Designing a minibinder against a Desulfurococcaceae transcriptional regulator

A tyrosine sits on one of the helices of this target, a transcriptional regulator from a Desulfurococcaceae archaeon, offering both an aromatic face and a hydroxyl for hydrogen bonding. Around it lie small side chains, hydrophobic ones and several arginines.

Target sequence: MSSLSPLQCEKFTRELMPALRAALAITMVREYGLSVYRTAKLLDIAPAAVSNYLAERRSNKKLVRKLLEDKKYAIYVKEYSMKIIRNEIRVDEVMCFFCKLFYE

Starting binder, a helical minibinder of 81 residues: SEIIARSDALFFKVHALLEEADKEKDKEKIRKIIKKLEKYIKEFKENYEELLKNGEEKDKKHYKFILNDMKKHLREVKAMV

Structure prediction before any mutation:
């Protein structure tokens, strides 16, 4: 498994991580019915960030839609959202999985 | 817009109180937090009614959801006492 280049690492941090946080937050709220407050606590982000993601503000809308709608990614977003809710996996572990999935 | 800014300010106040309630064990203090929550959620609702008259459709949908989310969470806080 190849390691990320400096450019891929920057792109991951700047683009994928925020988009993944948004996709997870939207899924937790819209699919699993969690409150804004509880979702924010689970993802270790501010409630305002969750609100902004739901309003499609301050996110890469195209990438978020891809994560939510493209079957390659959407099934894992749903699965890992539930695992985070159940405290079966940490958010940073999910980020690592998606980094590998997206860039491989 | 000023309406959106007021809604976002009220959102912050409500969520600060929700976090305060989550950490609090004294039921009388939680009851006081509930009264503050009711006040700010009412103000948020009034601001949302103004948004219905003058706002964009995407904002109406979003802030309707946020209002309902706040009401749901308020019910959960009330159940703590």
């Amino acid at each position: 498994m190849s390691s990320l280049s400096p450019l891929q690492c920057e792109k991951f941090t700047r683009e994928l991580m925020p988009a993944l946080r948004a996709a997870l937050a939207i899924t937790m709220v819209r699919e699993y019915g969690l409150s804004v407050y509880r979702t924010a606590k689970l993802l270790d982000i501010a409630p305002a960030a969750v609100s902004n993601y739901l309003a499609e503000r301050r996110s890469n809308k195209k990438l978020v839609r891809k994560l939510l709608e493209d079957k390659k990614y959407a099934i894992y977003v749903k699965e890992y959202s539930m695992k985070i809710i159940r405290n079966e996996i940490r958010v940073d572990e999910v980020m690592c999985f998606f980094c590998k999935l997206f860039y491989e | 817009s000023e309406i959106i800014a007021r809604s976002d300010a009220l959102f912050f106040k409500v969520h600060a109180l929700l976090e305060e309630a989550d950490k609090e064990k004294d039921k009388e203090k939680i009851r006081k937090i509930i009264k503050k929550l009711e006040k700010y959620i009412k103000e948020f609702k009034e601001n949302y009614e103004e948004l219905l008259k003058n706002g964009e459709e995407k904002d109406k949908k979003h802030y309707k959801f946020i209002l309902n989310d706040m009401k749901k969470h308020l019910r959960e806080v009330k159940a703590m006492v």

The binder began with its first and third helices against the target. Leu18, Asp22 and His73 of the binder gathered around that tyrosine, Tyr37, while binder Phe11 lay against the target's Val36, Pro47, Ala48 and Ser51. Every structure and binding outcome here was predicted by computer, and none was measured. Each design added its mutations to the best binder so far, called the working design.

1. The I66L/K71R variant's predicted affinity rose far above that of the starting binder, and it became the working design. Both positions are on helix 3. Leu66 only grazed the target's Val36 and Ser51, as isoleucine had, and neither lysine nor arginine at 71 held a steady contact. Binder Phe65 gained a contact with Val36, while His15 lost one and Lys72 gave up a hydrogen bond. These shifts do not readily explain so large a gain, and neither mutation can be credited alone.

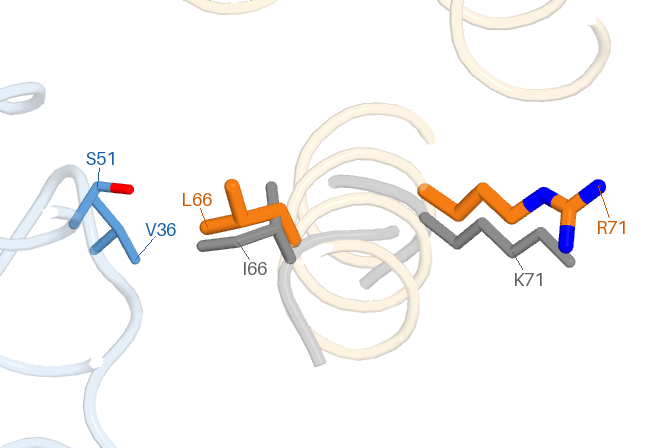
I66L/K71R with target Val36 and Ser51, showing old side chains in gray, new ones in orange and target residues in blue. Throughout, dashed lines are the polar contacts of just the one model drawn; some don't hold up in repeat predictions, and the text doesn't count them.

2. H15E was predicted to be strongly affinity-reducing and was dropped. On helix 1, His15 had rested against the target's Tyr37 and Pro47, whereas the glutamate variant could not be placed reliably on the target. A flat imidazole probably suits those two rings better than a flexible, charged side chain that is costly to shield from water.

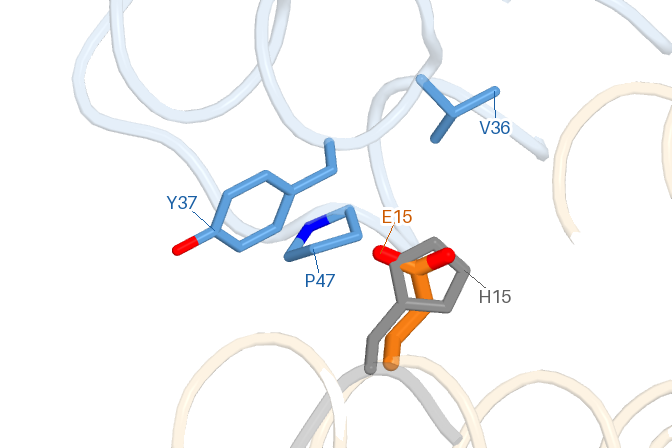
H15E with target Val36, Tyr37 and Pro47.

3. Within the binder, H62L/H73F sharply decreased predicted affinity, so the working design stood. His62, on helix 3, had hydrogen-bonded to target Ser51 and touched Leu54 and Ala55, but leucine kept only Ala55. Phe73 met Tyr37 as histidine had, and binder Asp22 gained a salt bridge to target Lys41. The lost hydrogen bond is a plausible cause, though this pair of mutations cannot establish it.

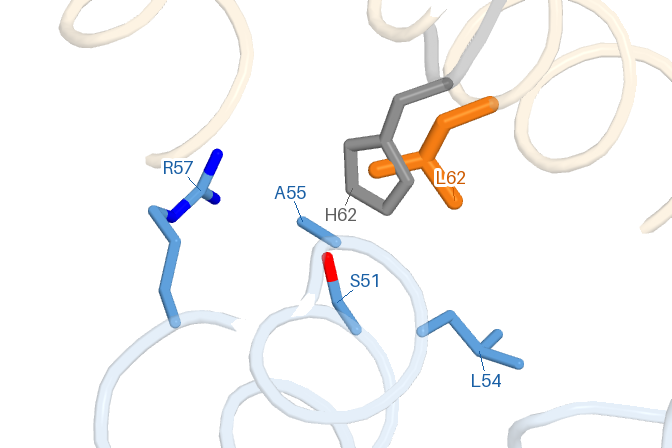
H62L with target Ser51, Leu54, Ala55 and Arg57.

4. The F12N variant gained predicted affinity and was carried forward. Phe12, on helix 1, had touched target Ala48 in the starting binder but had no steady contact in the working design. Asparagine merely brushed Ala48, which explains little. Possibly a small polar residue was a better fit at the rim than a large hydrophobic ring with no partner.

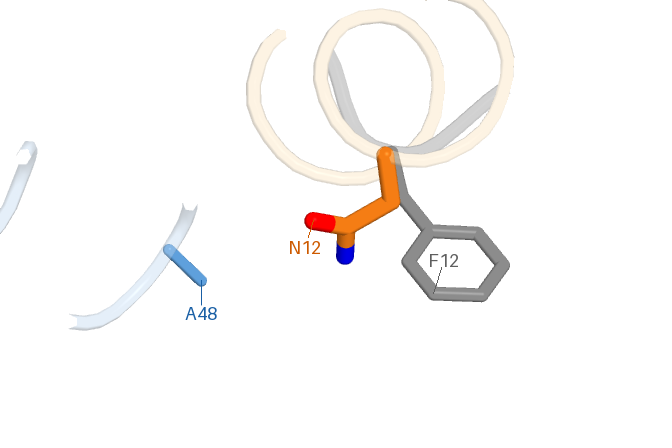
F12N with target Ala48.

5. Y63L was expected to lower affinity and was set aside. Tyr63, on helix 3, had formed a hydrogen bond with Arg57 in a target loop, while leucine made no lasting contact. Being shorter and lacking a hydroxyl, it probably had no way to engage the arginine.

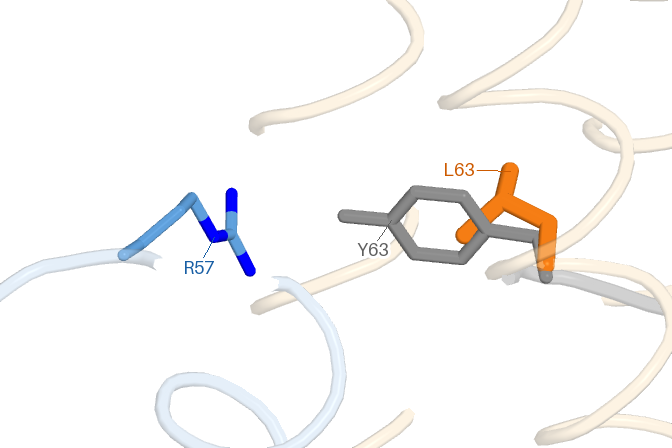
Y63L with target Arg57.

6. After F65E, the binder showed a gain in predicted affinity and became the new working design. Phe65, on helix 3, had lain against the target's Val29, Val36 and Leu54. Glutamate gave up the valines, kept Leu54 and formed a salt bridge with Arg30. Binder Lys72 also recovered its hydrogen bond to the backbone of target Gly33, and Asp22 settled against Tyr37. Pairing with the arginine appears to have been worth more than covering the hydrophobic patch.

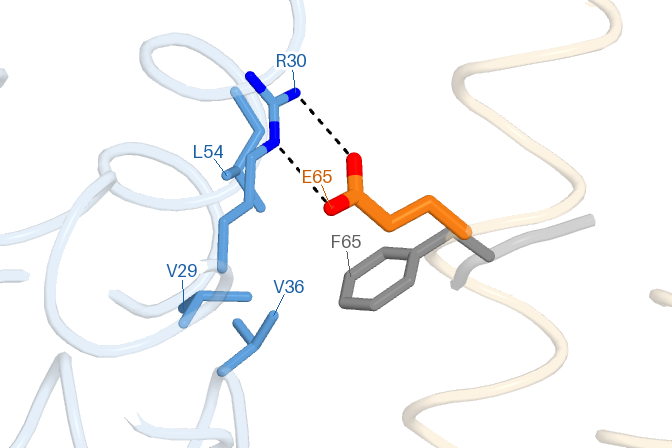
F65E with target Val29, Arg30, Val36 and Leu54.

7. The E19M variant's predicted affinity sank far below that of the working design, which stayed in place. Glu19, on helix 1, had leaned against target Tyr37, and with methionine no dependable arrangement of the complex emerged. Methionine could in principle cover a ring too, so the missing charge may have mattered, particularly with the target's Lys41 nearby.

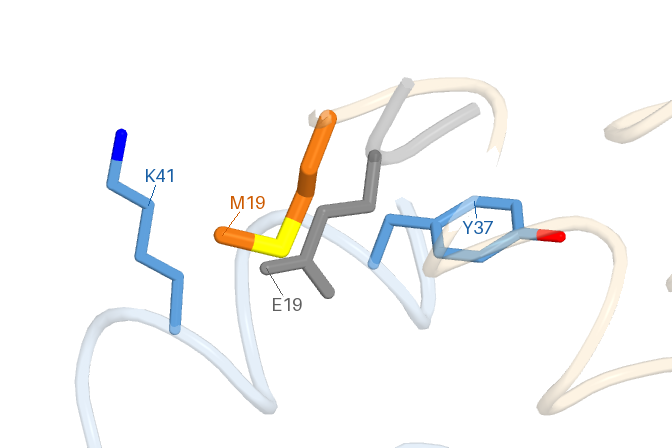
E19M with target Tyr37 and Lys41.

8. L66A came out as strongly affinity-reducing in the prediction and was discarded. Leu66 was by then resting against target Ser51, and the alanine variant had no well-defined placement. Although that contact looked modest, the leucine's bulk may have filled space at the interface or braced the binder's own helices, which a lone methyl group could not do.

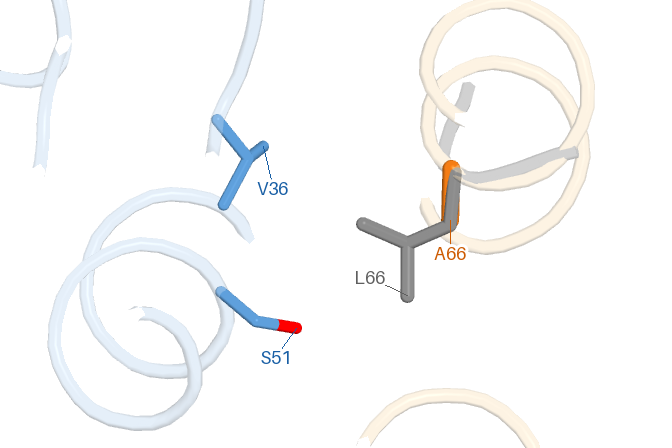
L66A with target Val36 and Ser51.

9. The L18I change left predicted affinity about where it was and was not adopted. Leucine and isoleucine at this helix 1 position both contacted target Tyr37. The ring seemed content with either of these similarly sized hydrophobic neighbours, wherever the side chain branched.

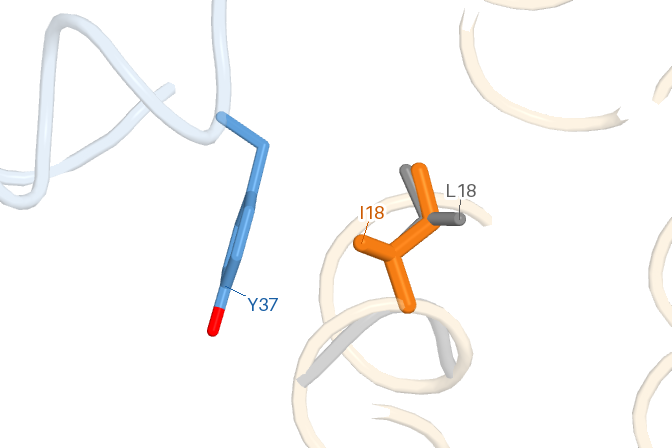
L18I with target Tyr37.

10. The E65R variant lost a great deal of predicted affinity, so glutamate stayed. Arginine touched target Val29 but gave up both Leu54 and the salt bridge to Arg30. Among other shifts, binder Asp69 lost its packing against Val36 and Lys72 its bond to Gly33, while Asp22 picked up a salt bridge to target Lys41. A positive charge beside Arg30 probably turned attraction into repulsion and unsettled the neighbouring contacts.

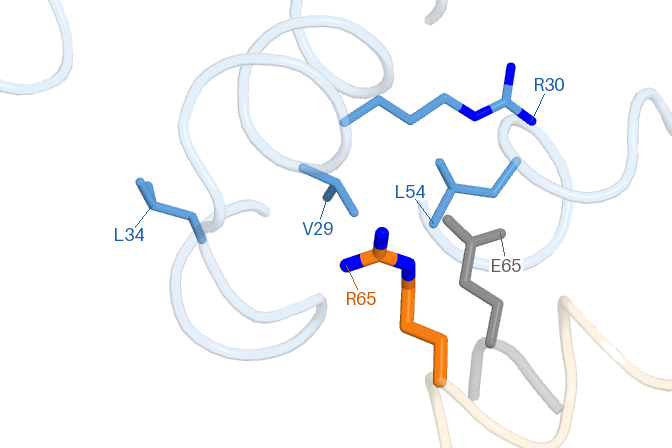
E65R with target Val29, Arg30, Leu34 and Leu54.

11. F11W was expected to lower affinity severely and was not kept. On helix 1, tryptophan met the same target residues as phenylalanine: Val36, Pro47, Ala48 and Ser51. However, binder His62 no longer packed against Ser51. The larger ring may have crowded a hollow that phenylalanine already filled, a reminder that the same neighbours need not mean the same fit.

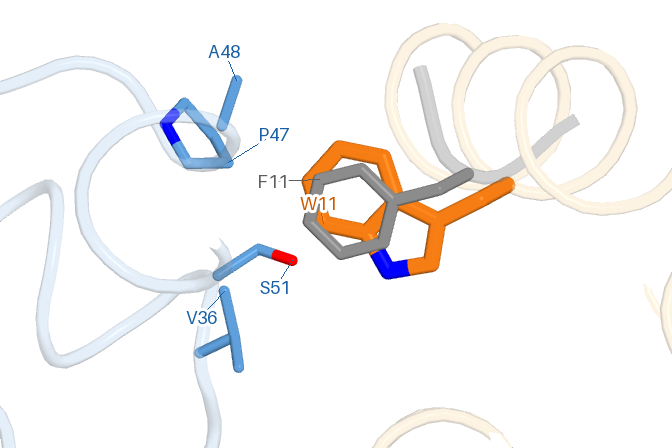
F11W with target Val36, Pro47, Ala48 and Ser51.

12. After L18I/K72M, predicted affinity was roughly level with the working design, which remained unchanged. Ile18 again contacted target Tyr37. On helix 3, Met72 exchanged the lysine's hydrogen bond to the Gly33 backbone for contact with Ser35 in the same target loop. Since L18I alone had been neutral, that bond was apparently dispensable, or the new contact made up for it.

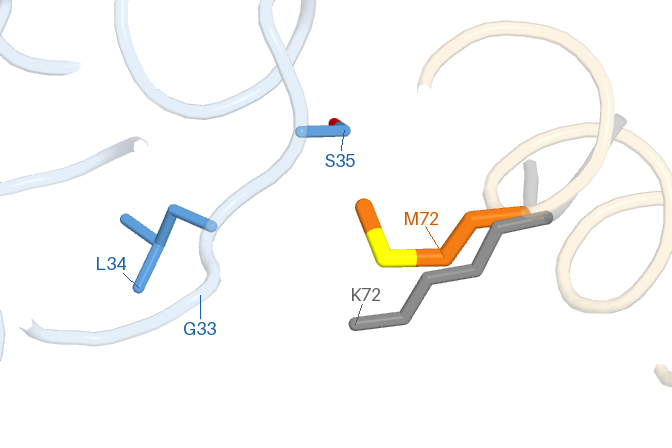
K72M with target Gly33, Leu34 and Ser35.

13. The H62I variant's predicted affinity fell far below that of the working design, and histidine was retained. His62 had been hydrogen-bonded to target Ser51 and in contact with Ala55, while isoleucine left the binder's placement uncertain. With no second mutation involved, this result pointed to position 62 itself. Neither isoleucine nor the leucine in design 3 can hydrogen-bond to the serine through its side chain, which may explain both losses.

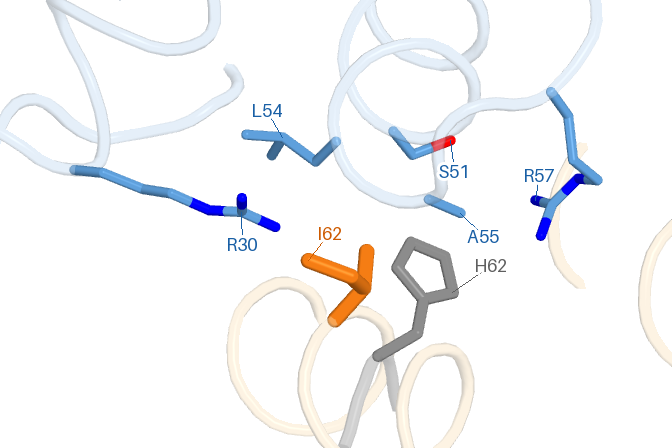
H62I with target Arg30, Ser51, Leu54, Ala55 and Arg57.

14. I4V/E76D was judged about affinity-neutral in the prediction and was not carried forward. Ile4, early in helix 1, had only skimmed target Arg57, and valine made no steady contact. On helix 3, Glu76 had formed a salt bridge with target Arg38, which the shorter aspartate did not maintain. Neither contact appeared essential.

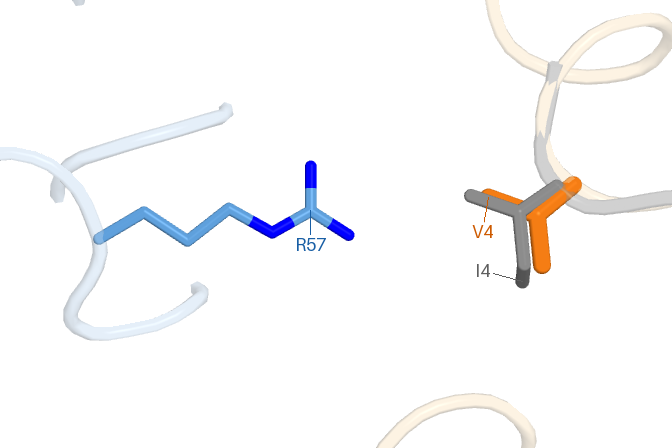
I4V with target Arg57.

15. The E65Y change decreased predicted affinity, leaving the working design as it was. Tyrosine covered the target's Val29, Val36 and Leu54, much as phenylalanine once had, but the Arg30 salt bridge disappeared, as did the bond from binder Lys72 to Gly33. Across this position, the acidic residue beat both aromatics and the basic one fared poorly, consistent with Arg30 setting the preference.

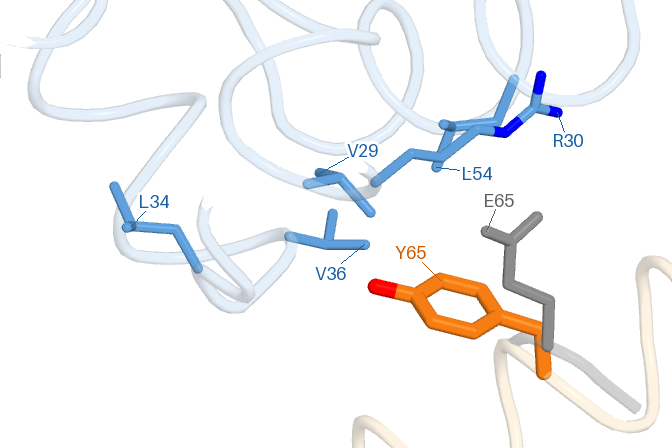
E65Y with target Val29, Arg30, Leu34, Val36 and Leu54.

16. The D69Y variant suffered a large loss of predicted affinity and was dropped. Asp69, on helix 3, had nestled against target Ser35 and Val36 and hydrogen-bonded to the Val36 backbone. The tyrosine variant yielded no trustworthy placement. A short carboxylate is well suited to accepting a bond from an exposed backbone amide at the start of a helix, and a bulky ring probably could neither do that nor fit.

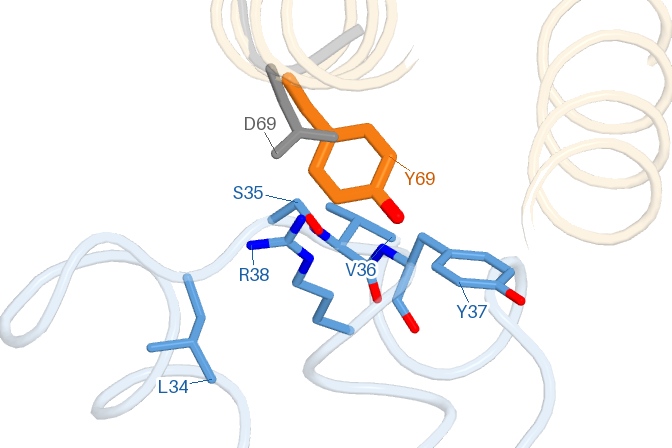
D69Y, with the variant laid onto the earlier design's pose, beside target Leu34, Ser35, Val36, Tyr37 and Arg38.

17. E76V was expected to lower affinity sharply and was not adopted. Valine lost the salt bridge to target Arg38, and binder Glu19 traded its contact with Tyr37 for a salt bridge to Lys41. Aspartate had also lost the Arg38 bridge in design 14 at little apparent cost, so that alone is an unlikely explanation. Perhaps a negative charge helped even without direct pairing, or the branched, hydrophobic valine sat poorly in this helix.

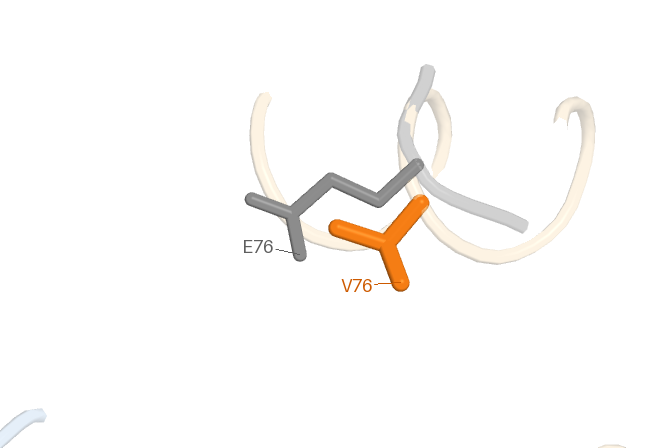
E76V, with the old binder laid onto the new pose and no target residue close enough to be drawn.

The best binder overall was design 6, which carried F12N/F65E/I66L/K71R. Its predicted affinity was far above that of the starting binder, and its interface was modelled with confidence.

Final sequence: SEIIARSDALFNKVHALLEEADKEKDKEKIRKIIKKLEKYIKEFKENYEELLKNGEEKDKKHYKELLNDMRKHLREVKAMV

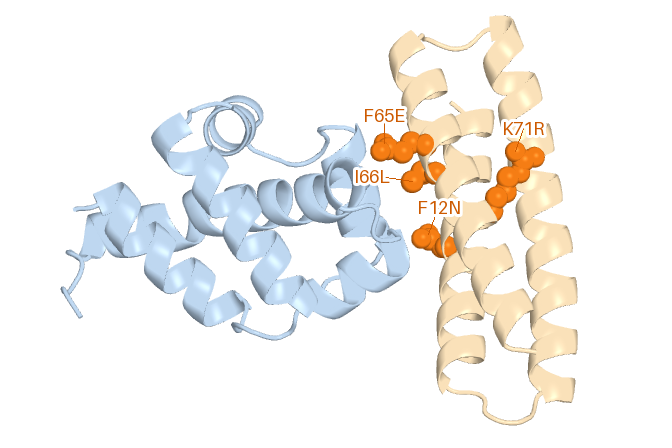
The whole final complex, with the target in pale blue, the binder in pale orange and side chains that differ from the start as orange spheres.

For this target, the predictions favored a closely fitted centre. Binder Phe11 lay among the target's Val36, Pro47, Ala48 and Ser51, with His62 hydrogen-bonded to Ser51, Leu66 beside that serine and Asp69 bonded to the Val36 backbone. Target Tyr37 was surrounded by the binder's His15, Glu19, Asp22 and His73, along with either leucine or isoleucine at 18.

Toward the edges, the predictions favored polar partners for the target's arginines: Glu65 for Arg30, Tyr63 for Arg57 and an acidic residue at 76 near Arg38. Binder Asp8 also paired with Arg57, though it was never varied. Asparagine was preferred to phenylalanine at 12, and positions 4 and 72 seemed forgiving. The changes they disfavored were larger rings at 11 or 69, alanine at 66, glutamate at 15, an aromatic or especially a positive residue at 65, and hydrophobic replacements for the polar side chains at 19, 62, 63 and 76.